Nanobody edits against a DUF86 domain-containing protein

A methionine lay at the heart of the site, in a helical patch of nonpolar side chains bordered by arginines and aspartates. The target was a DUF86 domain-containing protein from Pseudomonadota, and the binder was a nanobody. All structures here, and every gain, loss or lack of change, were computed rather than measured.

Target sequence: MSAPRLPDYLEHMAQAASDACTFVDGLDKAAFLSDRRTQQAVVMSLIILGEAATKVMDAHPDFAQAHSAVPWRGMRGMRNRIAHGYFDINLDVVWDTVQIALPELLRQLPVLCRAVQIGSGQDDLPGAASG

Starting nanobody: QVQLVESGGGLVQAGGSLRLSCAASGRTSSINAMGWFRQAPGKEREFVAAILRNPGTTYYADSVKGRFTISRDNAKNTVYLQMNSLKPEDTAVYYCAAATEGWFLDTAEAYDYWGQGTQVTVSS

Co-folded model of the target and the binder:
Amino acid sequence: MSAPRLPDYLEHMAQAASDACTFVDGLDKAAFLSDRRTQQAVVMSLIILGEAATKVMDAHPDFAQAHSAVPWRGMRGMRNRIAHGYFDINLDVVWDTVQIALPELLRQLPVLCRAVQIGSGQDDLPGAASG
Amino acid sequence: QVQLVESGGGLVQAGGSLRLSCAASGRTSSINAMGWFRQAPGKEREFVAAILRNPGTTYYADSVKGRFTISRDNAKNTVYLQMNSLKPEDTAVYYCAAATEGWFLDTAEAYDYWGQGTQVTVSS
């Protein structure tokens, strides 16, 4: 398998963010705080999200800088915090991340994905050529 | 370029209270969150509390919930940590921190700027 590329990292971010939102769908905060299985599923999705964001920052720093409205450093910090302090994870922070931060990220990601497709020449713009 | 200056540390007996202040200066319009961390000798720095600029949501470490309160001045450039019911295990250097991103605020890596710290000592 070839090494993952920028479009792959962005897709991993989108999937992980979408998964975390889906996992809490229909729950209120009290239900989330008492649901250990859902907590663990969400935390795993946040780790995946932060890892993918870290790879964008490391391998494509100019791209990350061009899209500075995306919280690249916050997502890397999130992954590192979870990896180093699993038993110390603040579930209030996790809940707010899923409820507030992830929906905004999901609105931003389509713009980033389009920017990569245009710049990469992937598909040679078959959709753009057909209009 | 943001500078953070803490004040209000000192020596207090167990059960007592202290109020820490952190004034931010410089390019403060870029700050989206501020928080407090602490470090006891020989221990890792740990999260204490944080506050978002918008909408003002607060977060606390479990060890301080119900005893500590983080708040922000209407001027928006100063945060406070009201520490009540202090215990000897609260003894540490307390650091103010500021983040240009308002994401996952209980991790030190989220913060771009740090103060030099203020000592809090709680005697038994």

Residues were numbered sequentially along each chain, not by an antibody scheme. In the starting model, the binder's CDR3 loop set W103 and F104 against that methionine, target M78, while binder D106 and D112 formed salt bridges with target R81 and R73, respectively. Each trial made one edit to the parent, the best design up to that point.

Trial 1 made the edit D106L in CDR3, where the aspartate paired with target R81 and rested on V93. The variant ranked far lower than the parent. It could not be placed on the target with confidence, so its contacts were unknown. Leucine is similar in size but uncharged, which pointed to the loss of the salt bridge as a likely cause.

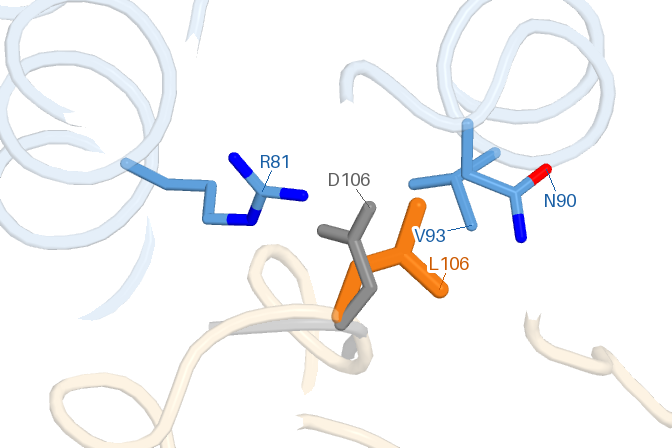
D106L laid onto the parent's pose, with the old side chain in gray, the new one in orange and target R81, N90 and V93 in blue. Here and below, any dashes link polar atoms that lie close in one sampled model; only those that persist from model to model count as bonds in the text.

Trial 2 tested Y59R in CDR2. The tyrosine lay against target D92, V93 and D96 and hydrogen-bonded to D96. Predicted affinity decreased, and no reliable pose emerged. Although arginine might seem suited to nearby aspartates, its flexible chain perhaps could not replace a flat ring that both covered the helix and positioned a hydroxyl.

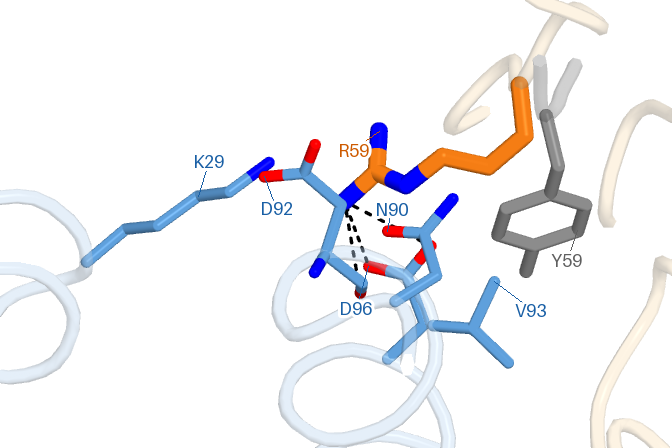
Y59R with target K29, N90, D92, V93 and D96.

In trial 3, Y59G removed the same side chain from its place along target D92, V93 and D96. This was predicted to be severely damaging, and the binding geometry was again uncertain. Glycine offers no side-chain packing and loosens the backbone, which may be why it fared worse than arginine.

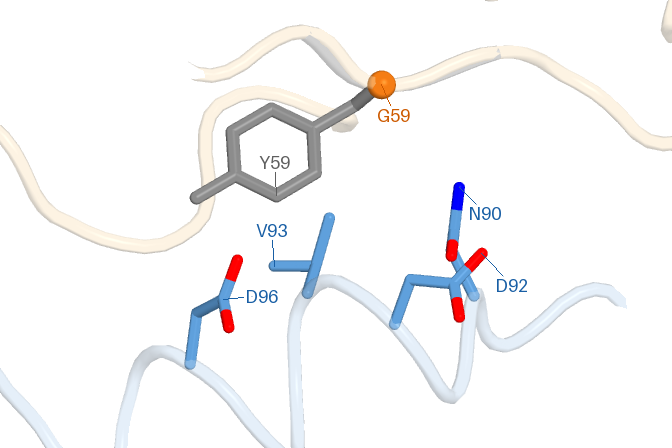
Y59G laid onto the parent's pose, beside target N90, D92, V93 and D96.

Trial 4 introduced G102V at a CDR3 glycine with no consistent target contact. The variant ranked higher and became the parent. The valine packed against target I100, and the backbone of binder F104 gained a hydrogen bond to target T97. Binder K65 lost its salt bridge to target D92, and binder E101 its hydrogen bond to the target G74 backbone. Added nonpolar contact and a stiffer loop plausibly outweighed those losses.

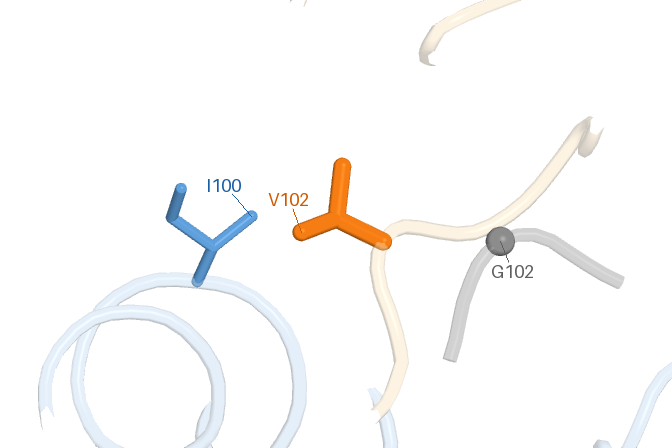
G102V with target I100.

Trial 5 returned to the aspartate that met target R81 and V93, this time with D106G. Predicted affinity fell. The glycine only grazed V93, and binder F104 lost its packing against target V94 and T97 as well as its hydrogen bond to T97. Since neither leucine nor glycine could stand in, the charge pairing with R81 was probably what mattered.

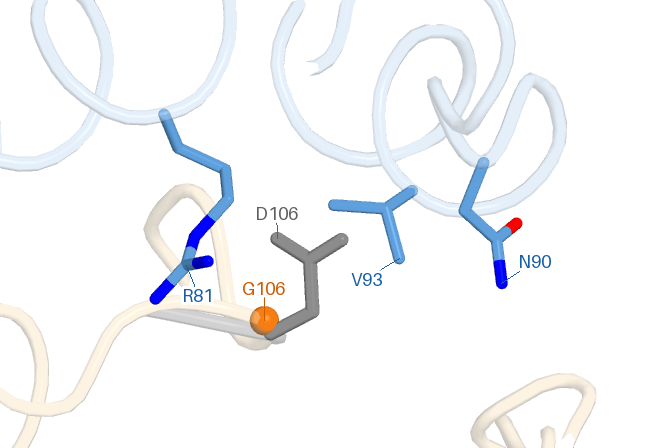
D106G with target R81, N90 and V93.

Trial 6 made W103F in CDR3. The tryptophan sat among target L49, P71, G74, M75, M78, T97, A101 and L102, and donated a hydrogen bond to the G74 backbone. The edit was predicted to be advantageous and was carried forward. Phenylalanine gave up L49 and the hydrogen bond but kept the other contacts, while binder E109 gained a salt bridge to target R76. The smaller ring may have let the loop settle more comfortably.

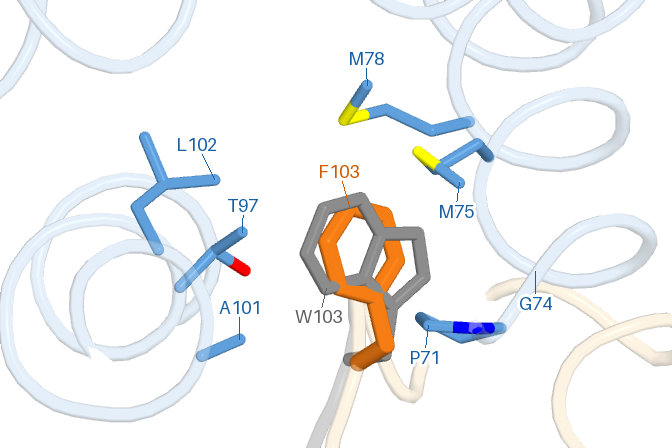
W103F among target P71, G74, M75, M78, T97, A101 and L102.

In trial 7, F104M replaced the neighboring ring, which touched target M78, R81, I82, V93 and T97. The design ranked lower. Methionine kept the backbone hydrogen bond to T97 and reached V94, but lost R81 and I82, and binder F103 traded target L102 for L49. A flexible chain seemed to cover this surface less well than a broad ring.

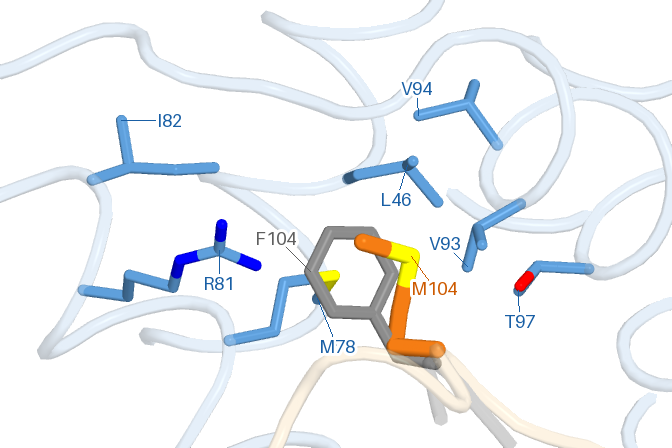
F104M with target L46, M78, R81, I82, V93, V94 and T97.

Trial 8 tested L52Y at a CDR2 leucine that only brushed target I100. The edit was predicted to be damaging. Tyrosine made fuller contact, against target D96 and I100, but the hydrogen bond from binder F104 to target T97 disappeared. The larger side chain may have crowded CDR3.

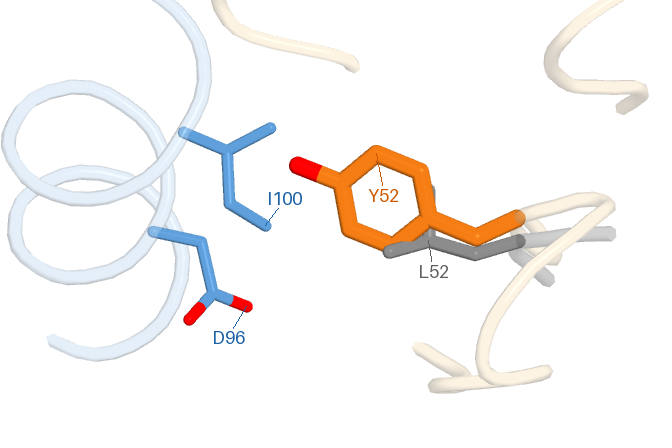
L52Y with target D96 and I100.

Trial 9 put L52F at the same position, at the edge of target I100. Predicted affinity decreased here too. The ring lay against I100 and nothing was lost elsewhere, so the contacts did not explain the result. Together, the aromatic variants suggested trouble with the ring's bulk or shape rather than with the hydroxyl.

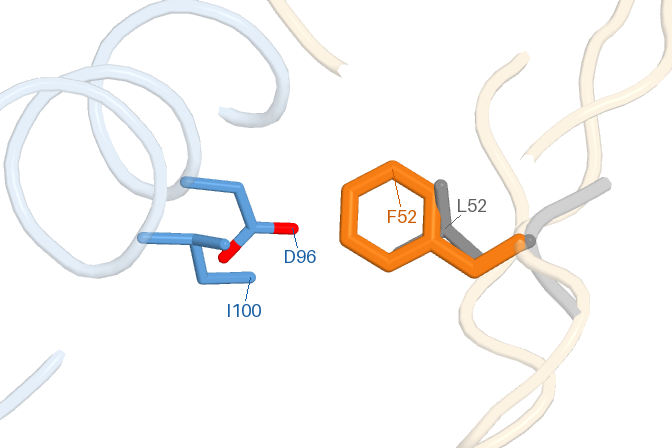
L52F with target D96 and I100.

In trial 10, F104L changed the ring that spanned target M78, R81, I82, V93 and T97. The variant ranked far below the parent. Leucine retained the backbone hydrogen bond to T97 but packed only against M78, and binder E109 lost its salt bridge to target R76. In this parent, the smaller side chain apparently left much of the patch uncovered, with nothing gained in return.

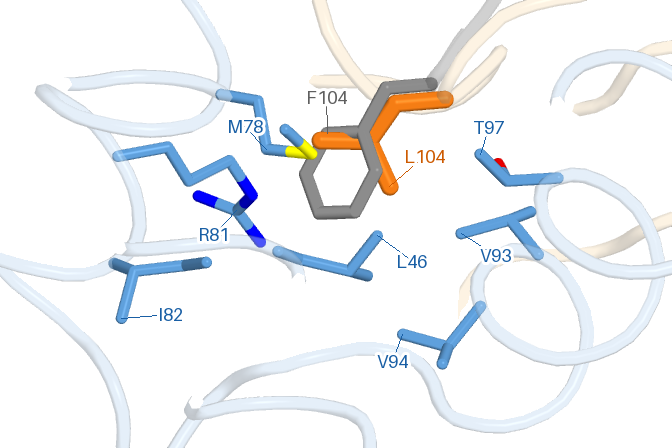
F104L with target L46, M78, R81, I82, V93, V94 and T97.

Trial 11 made E109W in CDR3. The glutamate touched target R73 and G77, paired with R76 and hydrogen-bonded to the G77 backbone. A decrease in predicted affinity followed. Tryptophan kept only the packing against G77, suggesting that bulk was a poor substitute for negative charge on this arginine-rich edge.

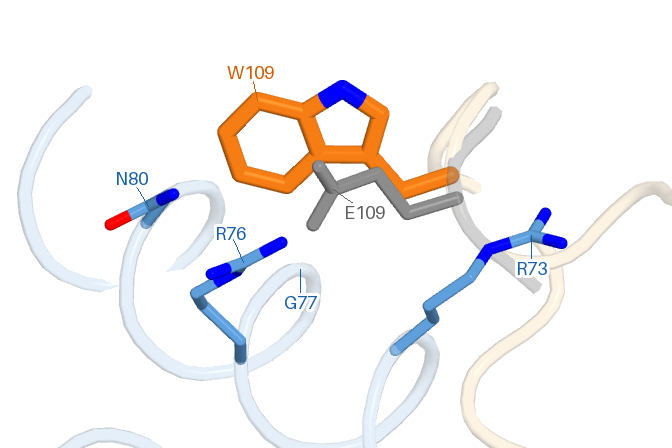
E109W with target R73, R76, G77 and N80.

Trial 12 introduced L105R at a CDR3 leucine in marginal contact with target V93. Predicted affinity dropped sharply. Arginine merely skimmed V93 and D96, forming no salt bridge. Binder E109 gained packing against target R76, but binder F104 lost its hydrogen bond to target T97. These modest shifts hardly accounted for so large a drop; the leucine may have helped support the loop itself.

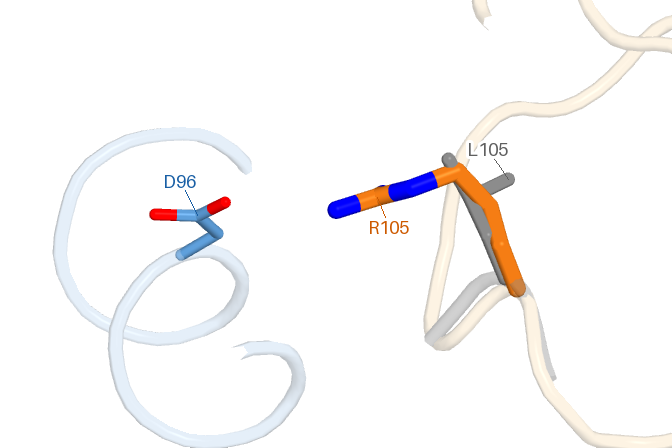
L105R with target D96.

In trial 13, E101K reversed the charge of a CDR3 residue that lightly touched the target loop at S68, A69, V70 and P71. Predicted affinity increased, and the edit was kept. Lysine lay more closely along A69, V70 and P71. No new salt bridge appeared, so the benefit may have come from packing by its long hydrocarbon stem.

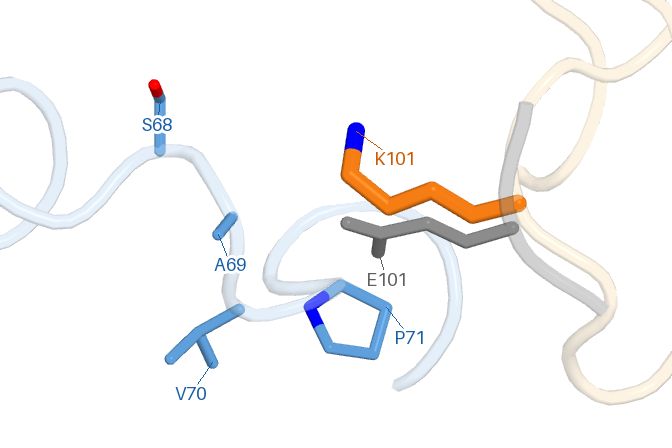
E101K with target S68, A69, V70 and P71.

Trial 14 applied F104L to the parent that now carried K101, where the phenylalanine still met target M78, R81, I82, V93 and T97. This time the edit was predicted to be tolerated, ranking about level with the parent, and it was not adopted. Leucine touched M78 and T97 and kept the backbone hydrogen bond. Binder D106 gained packing and a hydrogen bond to the backbone at target N90, while binder F103 gained target L49 and lost M78 and L102. The new contacts may have offset the missing ring, though they did not show how K101 would permit that.

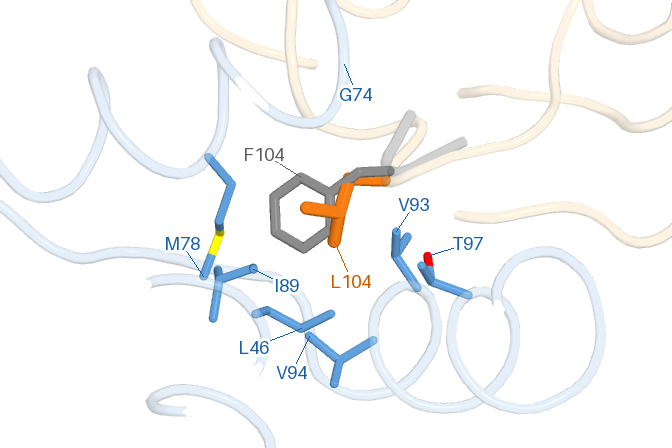
F104L with target L46, G74, M78, I89, V93, V94 and T97.

Trial 15 tested T57H at a CDR2 threonine that scarcely reached target D96. The variant ranked higher and was retained. Histidine packed against D96 and hydrogen-bonded to it, probably because its longer side chain carried a donor across a gap that threonine could not span.

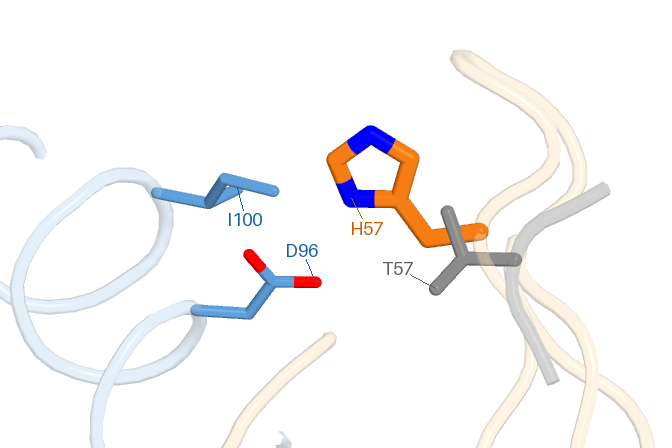
T57H with target D96 and I100.

The best design overall carried T57H, E101K, G102V and W103F. It ranked far higher than the starting nanobody, and its interface was predicted with confidence.

Final nanobody: QVQLVESGGGLVQAGGSLRLSCAASGRTSSINAMGWFRQAPGKEREFVAAILRNPGHTYYADSVKGRFTISRDNAKNTVYLQMNSLKPEDTAVYYCAAATKVFFLDTAEAYDYWGQGTQVTVSS

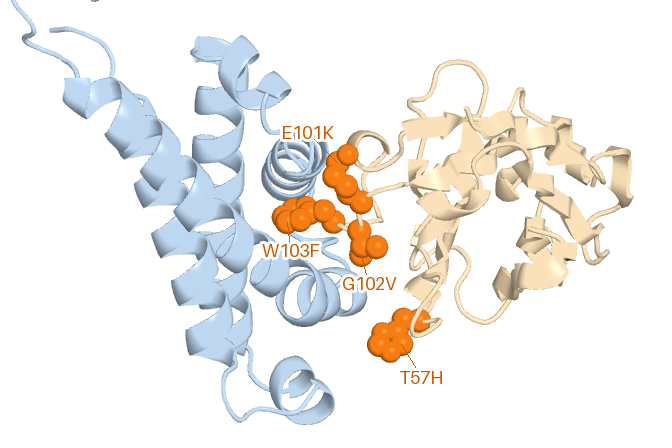
The whole final complex, with the target in pale blue, the binder in pale orange and the side chains changed by T57H, E101K, G102V and W103F as orange spheres.

The predictions favored a nonpolar CDR3 core over target M78. Phenylalanine was preferred to tryptophan at binder position 103 and was the most dependable choice at 104, where methionine ranked lower and leucine ranged from severely damaging to tolerated, depending on the parent. Beside this core, lysine at 101 suited the target's A69 to P71 loop. Valine was preferred to glycine at 102, although its contact with target I100 was not among those of the final model.

Around the core, the predictions favored matched polar partners: acidic side chains at binder 106 and 109 for target R81 and R76, and histidine at 57 and tyrosine at 59 for hydrogen bonds to target D96. Binder D112 also paired with target R73, though it was never edited. The changes to avoid, by these estimates, were removing the acids at binder 106 or 109, giving up the tyrosine at 59, placing an aromatic ring at 52, and replacing the leucine at 105 with arginine.